# Designing an antibody Fv against a DUF493 domain-containing protein

Our target is a DUF493 domain-containing protein from Verrucomicrobiota: MRELNQDELDQLFPAECHFKVICKDREGMEKDLNQSLEDIGLTGIVFQPRGRSAKGTYITFDLSMVVESHERMRAMDEAIRAVEGVRMLL

Our starting Fv, numbered sequentially along each chain: VH: EVQLVESGGGLVQPGGSLKLSCAASGFTFSSYDMNWVRQAPGKGLEWVARINSKSKDYDTYYADSVKDRFTISRDDSKNTAYLQMNNLKTEDTAVYYCARNFVSFLEMDFYWGQGTLVTVSS VL: QTVVTQEPSLTVSPGGTVTLTCGSSTGAVGDDNFANWVQQKPGQAPRGLIGSTSNRLSGTPARFSGSLLGGKAALTLSGVQPEDEAEYYCLLVSVEEYVFGGGTKLTVL

Predicted structure:
């Protein structure tokens, strides 16, 4: 599979994307996730708690939204991953 | 070019110990989770252990079959992951592969080394 | 104790299409986990093909695609080539647990 150039990447967007964020079940986890997106200019985003792991150590949040560009998705990915307790992004 | 090179395999008697090393090059080692996966002769793949990247607090996870006998560790300054194997049993005989992985919204990577053979036999 | 189930073997003609499946004993694939697909040819180290259920890893031919199907992960090969004869492992990944299936031996006849 050849690498896509910037023009080809941009043609994939805008797109409706569905994300899962799996993280430690700690105080303020949802608030910190929301803040991470607000810090990059995304407001009104709602992380929907979906459930906990079998042992109760981890919680999953769902997020669905239209993402405007590849650059925006990269910024979201970096911001969410930097939140303390984030373990896996889907 | 990404390389993962396993070493430290060999012949050991039941009850013995070995320490495996996985030397990494060609990438930012500290950003990746590191895994050991084994394959007994003629059998399928079995995940053994994982140590998370620095940003995930180096959390460790083990398969039940090796828990309390094996210890995974890493030294990011040497770009190396380790598997300390104690109280070895004949069922631990396998080729041991080291593998890195990274998963995000945009990127994923699951890259394997070439393996090192561990034989546990009387 | 999660068990990951794959077909033990499948046969496909060159140019044909085949779908391998990967199911979990704990529920539908995709909720709190994702599937990686790994190819292994005789005498070789395993090679990653598909990560995060549907994403082709670098160097994976376009004839390989990953998806979710009926609560299972699925690997579909369209236009199968003789060199695709291999064992294919599903790896289910969650935060706490990585579990391999038993592998599917694909025979291209």
């Amino acid at each position: 599979m050849r690498e896509l150039n910037q023009d080809e990447l941009d043609q994939l967007f805008p797109a409706e994307c569905h994300f899962k964020v799996i993280c430690k079940d700690r105080e303020g986890m949802e608030k910190d996730l929301n803040q991470s997106l607000e810090d990059i200019g995304l407001t009104g985003i709602v992380f929907q708690p979906r459930g906990r792991s079998a042992k109760g150590t981890y919680i999953t949040f769902d997020l669905s939204m239209v993402v405007e560009s590849h650059e925006r998705m990269r910024a979201m990915d970096e911001a969410i991953r930097a939140v303390e307790g984030v373990r896996m992004l889907l | 070019e990404v390389q993962l090179v396993e070493s430290g395999g060999g012949l050991v008697q039941p009850g013995g110990s070995l320490k495996l090393s996985c030397a990494a090059s060609g990438f930012t080692f500290s950003s990746y989770d590191m895994n050991w996966v084994r394959q007994a002769p003629g059998k399928g793949l079995e995940w053994v252990a994982r140590i998370n990247s620095k940003s995930k607090d180096y959390d460790t996870y083990y398969a039940d079959s090796v828990k309390d006998r094996f210890t995974i560790s890493r030294d990011d300054s040497k770009n190396t992951a380790y598997l300390q194997m104690n109280n070895l049993k004949t069922e631990d005989t396998a080729v041991y592969y080291c593998a890195r992985n990274f998963v995000s919204f945009l990127e994923m990577d699951f890259y394997w080394g070439q393996g090192t053979l561990v034989t546990v036999s009387s | 104790q999660t068990v990951v189930t794959q077909e033990p073997s499948l046969t496909v003609s060159p140019g044909g299409t085949v779908t391998l499946t990967c199911g979990s004993s704990t529920g539908a694939v995709g909720d709190d986990n994702f599937a990686n697909w790994v190819q292994q040819k005789p005498g070789q180290a395993p090679r990653g093909l598909i990560g995060s259920t549907s994403n082709r890893l670098s160097g994976t031919p376009a004839r390989f695609s990953g998806s979710l199907l009926g609560g299972k992960a699925a690997l579909t090969l369209s236009g199968v080539q003789p060199e695709d004869e291999a064992e294919y492992y599903c790896l289910l990944v969650s935060v706490e647990e990585y579990v391999f299936g038993g592998g599917t031996k694909l025979t291209v006849l």

Every structure and outcome here is predicted, and none is measured.

## The CDR3 loops and CDR-L1

We begin with heavy-chain F105L + light-chain V95W, and the model reports greatly impaired binding. In the parent sequence, heavy-chain Phe105 nestles among target Phe19, Met73, Asp77, Ile80, Leu89 and Leu90, while light-chain Val95 lies against target Ile22, Tyr58, Arg87 and Met88. Tryptophan may be too bulky there, but the variant cannot be placed reliably.

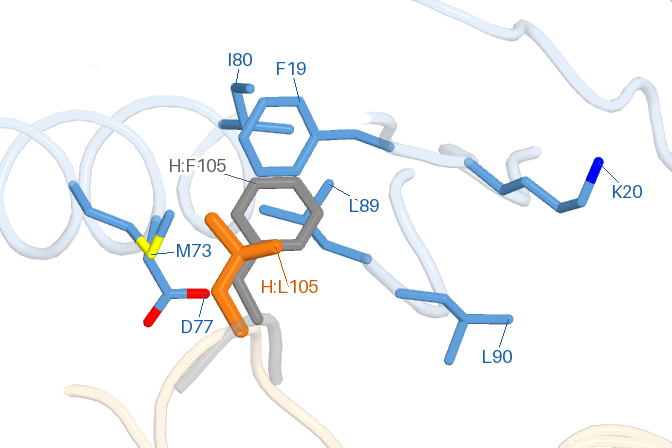
Heavy-chain F105L near target Phe19, Met73 and Leu89, with the old side chain gray, the new one orange and target residues blue. Here and below, any dashes link polar atoms that lie close in one sampled model; some don't hold up in repeat predictions, and the text doesn't count them.

Swapping in heavy-chain F105R + light-chain V95M is predicted to leave a far weaker binder. Again we get no dependable structure. Burying arginine's charge in a largely hydrophobic pocket is probably costly, although the longer methionine could also contribute.

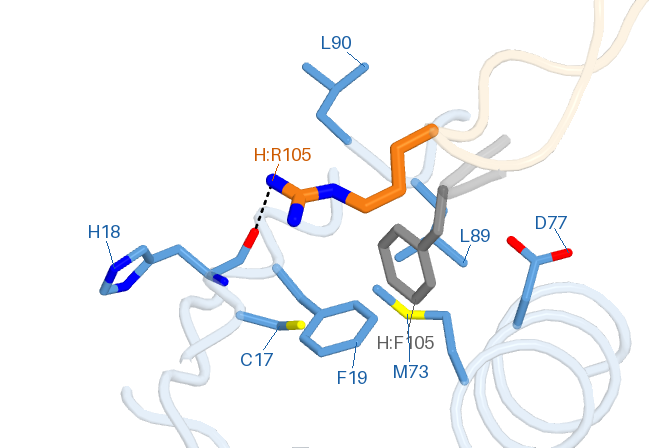
Heavy-chain F105R near target Phe19, Met73 and Asp77.

The predicted effect of light-chain D32I + E96R on binding is strongly negative. Asp32 originally hydrogen-bonds to target Thr60, and Glu96 rests against target Lys55 and Tyr58. Isoleucine cannot make that bond, and arginine may repel the lysine, but the new arrangement is uncertain.

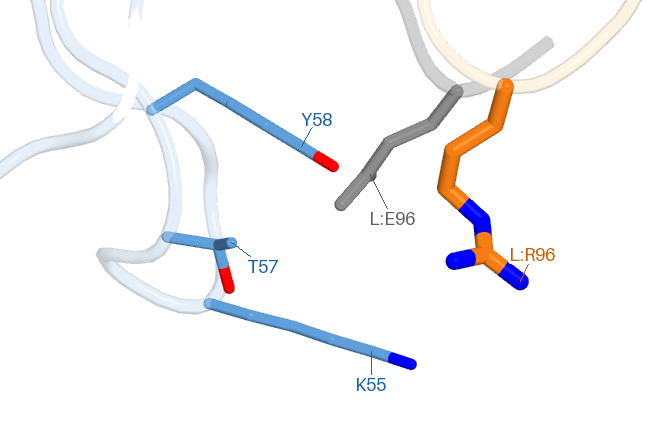
Light-chain E96R beside target Lys55, Thr57 and Tyr58.

For light-chain S94R + E96R, the model reports greatly impaired binding. Ser94 only grazes target Met88 in the parent sequence, and the variant has no trustworthy placement. Suspicion falls on E96R, shared with the previous trial, though we never see it alone.

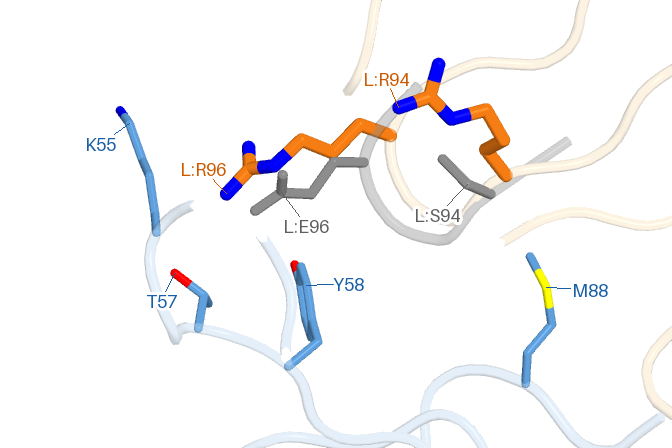
Light-chain S94R + E96R near target Lys55, Tyr58 and Met88.

## Around target Arg87, Met88 and His70

Swapping in heavy-chain D59P + light-chain F34N is expected to give a weaker binder. Proline removes Asp59's salt bridge to target Arg87, which also loses its bridge to heavy-chain Asp57 and its packing with heavy-chain Lys56. Light-chain Asn34 keeps target Leu90 but loses Met88. The disrupted charge network seems the likelier cause.

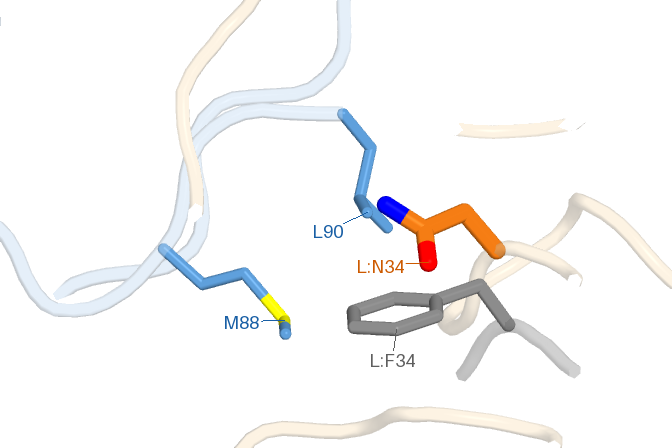
Light-chain F34N beside target Met88 and Leu90.

The computed effect of light-chain D32E + V93F is about neutral. Glu32 trades the hydrogen bond to target Thr60 for glancing contacts, and Phe93, despite its size, only skims target Met88, as valine does. Contacts elsewhere come and go, and we keep the parent sequence.

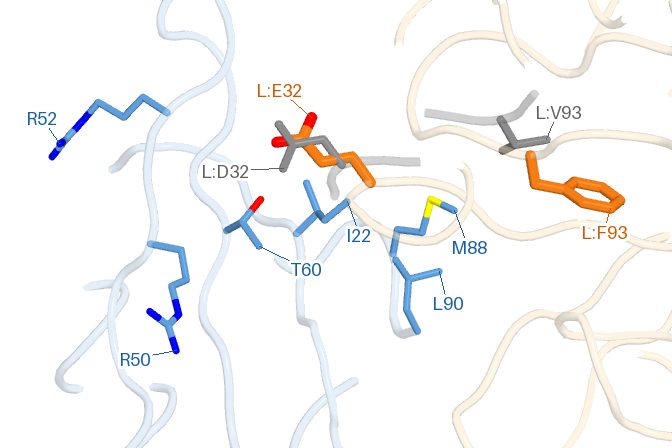
Light-chain D32E + V93F near target Ile22, Thr60 and Met88.

For heavy-chain L106W + light-chain N33H, the model reports impaired binding. Leu106 sits against the target helix at His70, Met73 and Arg74. Tryptophan loses the Arg74 contact, perhaps because its rigid ring fits poorly, while His33 gives up a faint contact with target Leu90.

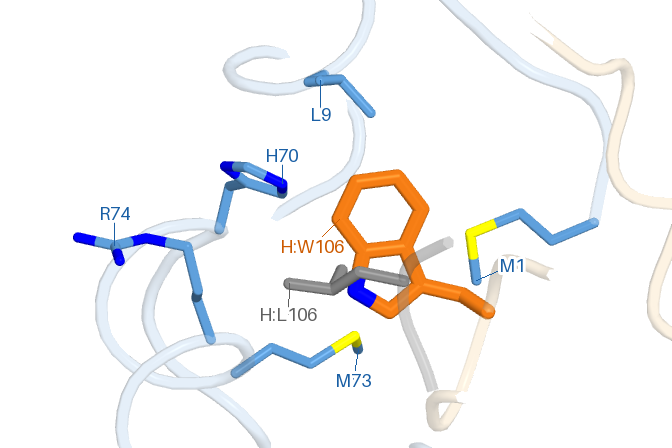
Heavy-chain L106W beside target His70, Met73 and Arg74.

Swapping in heavy-chain S31D + light-chain V93A is predicted to make a stronger binder. The contacts don't tell us why. Neither Ser31 nor Asp31 steadily touches the target, Ala93 still just brushes target Met88, and heavy-chain Lys56 loses a hydrogen bond to the backbone of target Arg87. Both substitutions enter the parent sequence.

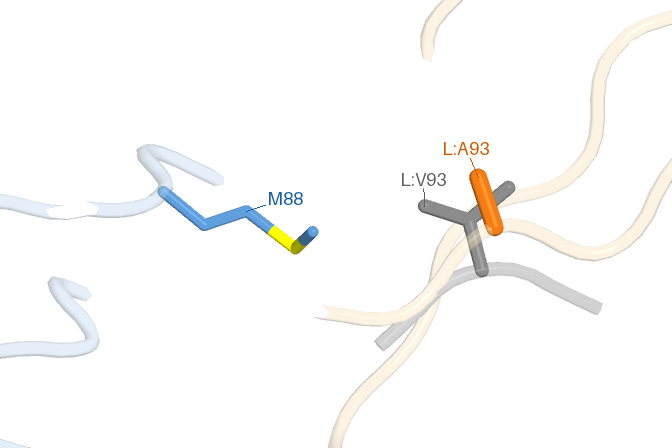
Light-chain V93A beside target Met88.

## The CDR2 loops and the target's N-terminal region

The modelled effect of heavy-chain E107G + light-chain R56F on binding is positive. Glycine gives up a salt bridge to target Arg74. Where Arg56 leans on target Met1, Phe56 meets target Leu4, Leu9 and Leu12, suitable company for an aromatic ring.

CDR-H3 contacts shift too: heavy-chain Val103 gains a backbone hydrogen bond to target Arg81, Phe105 gains packing with target Val21 and Met73, and Ser104 loses a hydrogen bond to target Asp77. Glycine may let the loop settle, but we cannot divide the credit. We carry both substitutions forward.

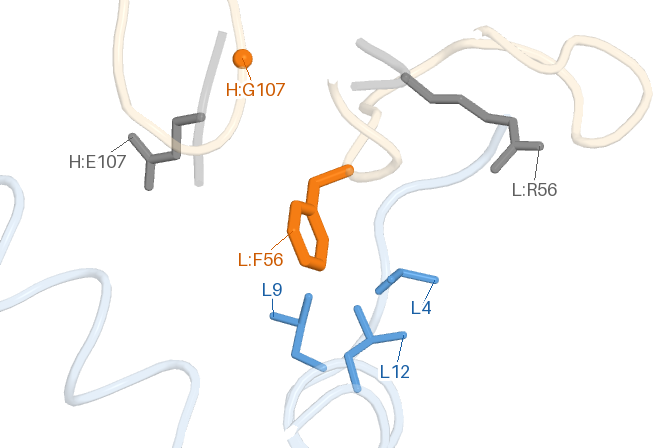
Heavy-chain E107G + light-chain R56F with target Leu4, Leu9 and Leu12, the old binder overlaid on the new pose.

For heavy-chain D57N + light-chain S58Q, the model reports impaired binding. Asparagine resembles aspartate but lacks its charge, and the salt bridges to target Lys24 and Arg87 vanish. Heavy-chain Tyr61 also loses its hydrogen bond to target Tyr58. Since light-chain Gln58 forfeits only a slight touch on target Glu3, the missing charge probably matters more.

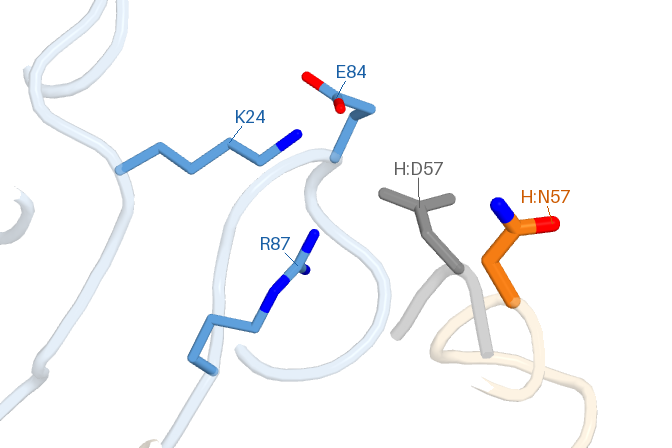
Heavy-chain D57N near target Lys24, Glu84 and Arg87.

## CDR-H3 and its light-chain neighbours

Swapping in heavy-chain F105L + L106N is expected to leave a roughly equal binder. Leu105 keeps much of the pocket and the backbone hydrogen bond to target Asp77, but loses target Val21 and Ile80. Asn106 only brushes the helix, and heavy-chain Val103 loses its bond to target Arg81. This tolerance suggests that light-chain V95W is the larger problem in our first trial.

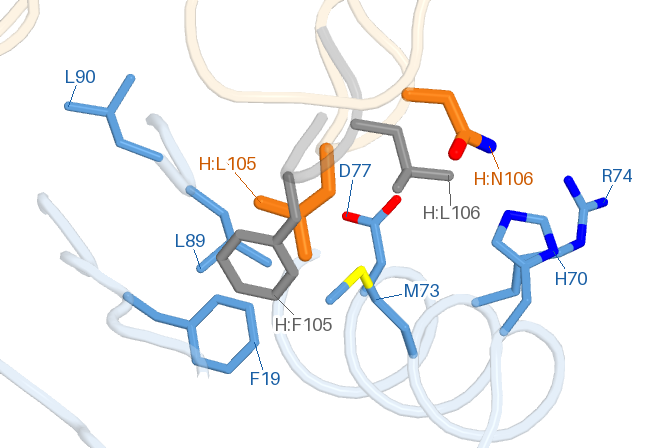
Heavy-chain F105L + L106N near target Phe19, His70, Met73 and Asp77.

The predicted effect of heavy-chain S104N + light-chain V95P is negative. Asn104 retains serine's marginal contacts, whereas Pro95 loses valine's packing against target Arg87. Proline may reshape CDR-L3: neighbouring Glu96 gains contacts with target Ser53, Lys55 and Thr57, apparently without making up the loss.

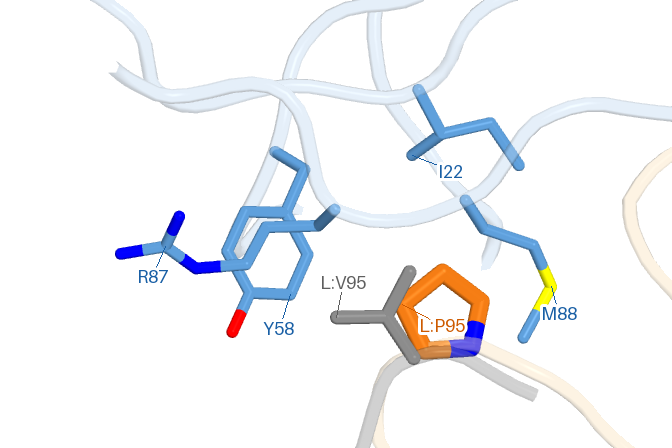
Light-chain V95P among target Ile22, Tyr58, Arg87 and Met88.

For heavy-chain V103Y + S104T, the model reports impaired binding. Tyr103 keeps the backbone bond to target Arg81 and adds packing with Met88, while Thr104 stays peripheral. But heavy-chain Phe105 loses target Leu90, and Leu106 loses target His70. The added bulk may nudge the loop out of place.

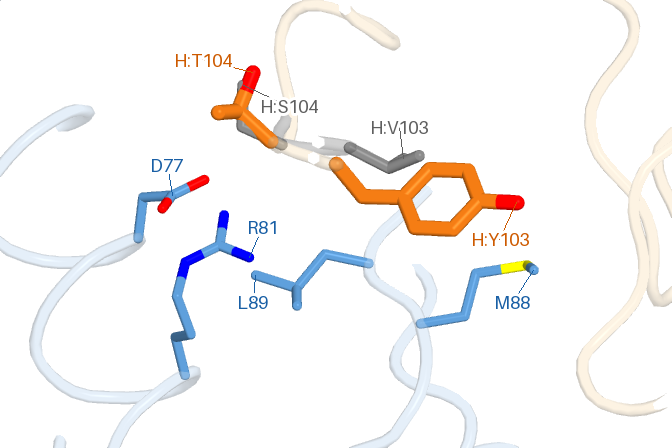
Heavy-chain V103Y + S104T near target Asp77, Arg81 and Met88.

Swapping in heavy-chain L106V + light-chain F34V is predicted to leave about as good a binder. The shorter Val106 only just reaches target His70 and Met73, while Val34 preserves the contact with target Leu90. Neither position seems to need its larger side chain.

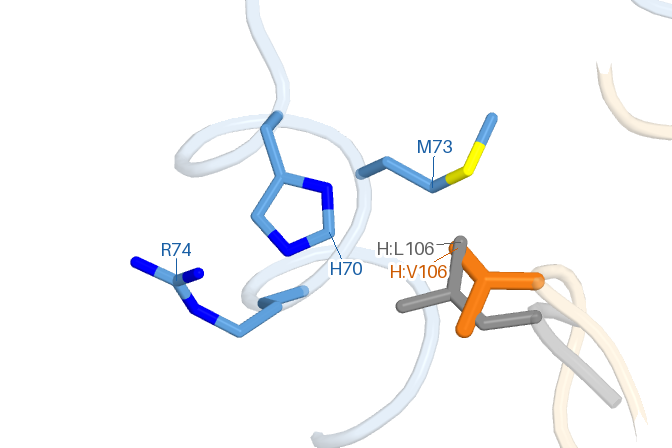
Heavy-chain L106V beside target His70, Met73 and Arg74.

The computed effect of heavy-chain S104G + light-chain L57F is roughly neutral. Gly104, like serine, skirts target Asp77, Arg81 and Leu89, and Phe57 loses only faint contacts with the target's N-terminus. The parent sequence stays unchanged.

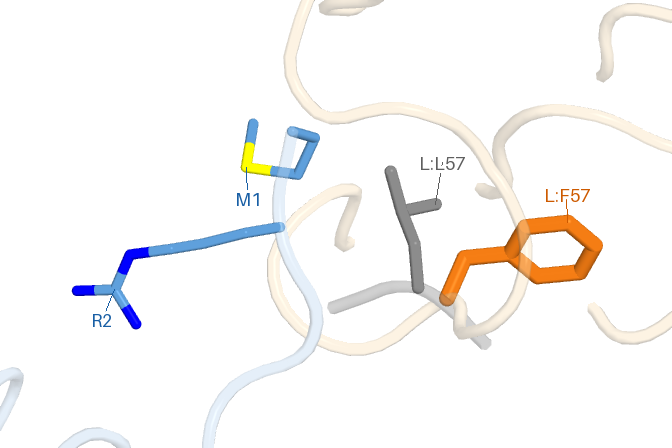
Light-chain L57F with target Met1 and Arg2.

## CDR-L1 and the rim

For heavy-chain N52D + light-chain F34A, the model reports improved binding. Asp52 loses asparagine's slight contact with target Arg87, and Ala34 only grazes target Leu90, where phenylalanine packs. The contacts don't explain the gain; longer-range attraction to Arg87 or relief of crowding might. Both substitutions join the parent sequence.

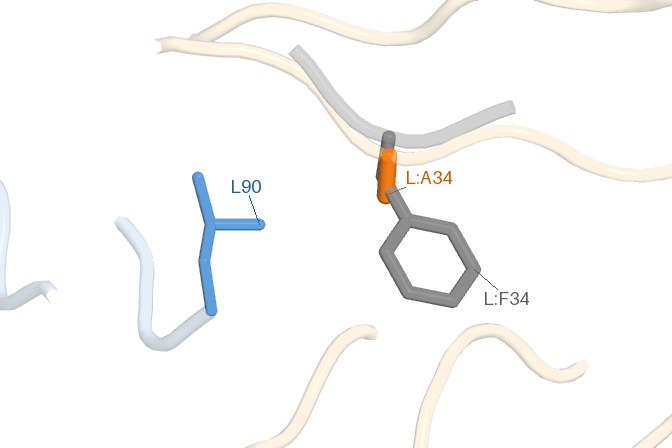
Light-chain F34A beside target Leu90.

Swapping in light-chain D32V + G51T is expected to give a comparable binder. Val32, like aspartate, hovers at the edge of target Ile22, Met88 and Leu90, and framework position 51 makes no lasting contact either way. Light-chain Glu96 loses its hydrogen bond to target Tyr58. We keep neither substitution.

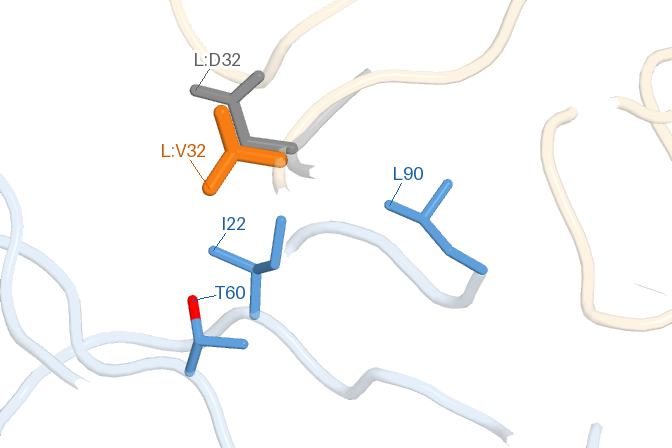
Light-chain D32V near target Ile22, Thr60 and Leu90.

The predicted effect of light-chain N55W + F56Y is about neutral. Trp55 gains packing with target Leu12, and Tyr56 brushes target Leu9. Notice that Phe56 in the current parent sequence only grazes target Glu3, so its earlier leucine contacts have not persisted. These substitutions are also left behind.

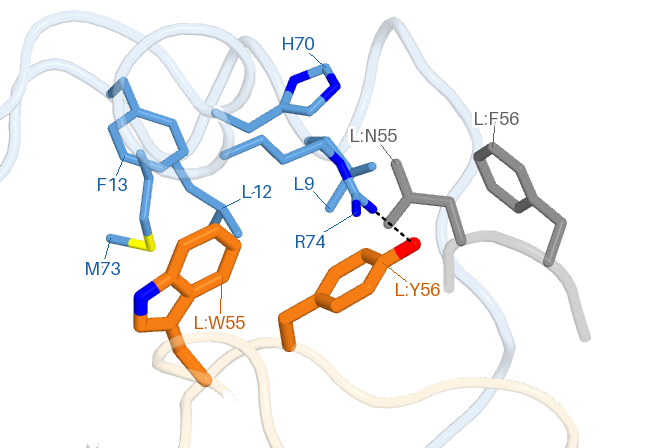
Light-chain N55W + F56Y with target Leu9, Leu12 and Phe13, the old binder overlaid on the new pose.

## The whole interface

Our best design carries heavy-chain S31D + N52D + E107G and light-chain F34A + R56F + V93A. Its interface is modelled with confidence, and it is predicted to bind far better than the start.

Its sequence: VH: EVQLVESGGGLVQPGGSLKLSCAASGFTFSDYDMNWVRQAPGKGLEWVARIDSKSKDYDTYYADSVKDRFTISRDDSKNTAYLQMNNLKTEDTAVYYCARNFVSFLGMDFYWGQGTLVTVSS VL: QTVVTQEPSLTVSPGGTVTLTCGSSTGAVGDDNAANWVQQKPGQAPRGLIGSTSNFLSGTPARFSGSLLGGKAALTLSGVQPEDEAEYYCLLASVEEYVFGGGTKLTVL

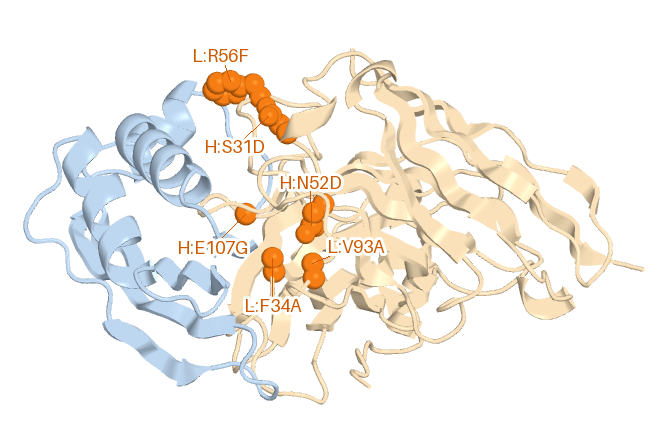
The final complex, with the target pale blue, the binder pale orange and side chains that differ from the start as orange spheres.

So what does this target want? The predictions favor a hydrophobic side chain at heavy-chain 105, in the pocket around target Phe19, Met73 and Leu89: phenylalanine, with leucine apparently tolerated. They favor aspartates at heavy-chain 57 and 59, facing target Lys24 and Arg87. They also favor compact light-chain Val95 against target Ile22 and Tyr58, with Glu96 beside it.

Around that core, each gain includes a smaller side chain, at light-chain 34 or 93 or heavy-chain 107, though always with a partner substitution. With the same caution about pairs, the predictions argue against arginine at heavy-chain 105 or light-chain 96, tryptophan or proline at light-chain 95, large aromatics at heavy-chain 103 or 106, and removing the negative charges that face target Arg87.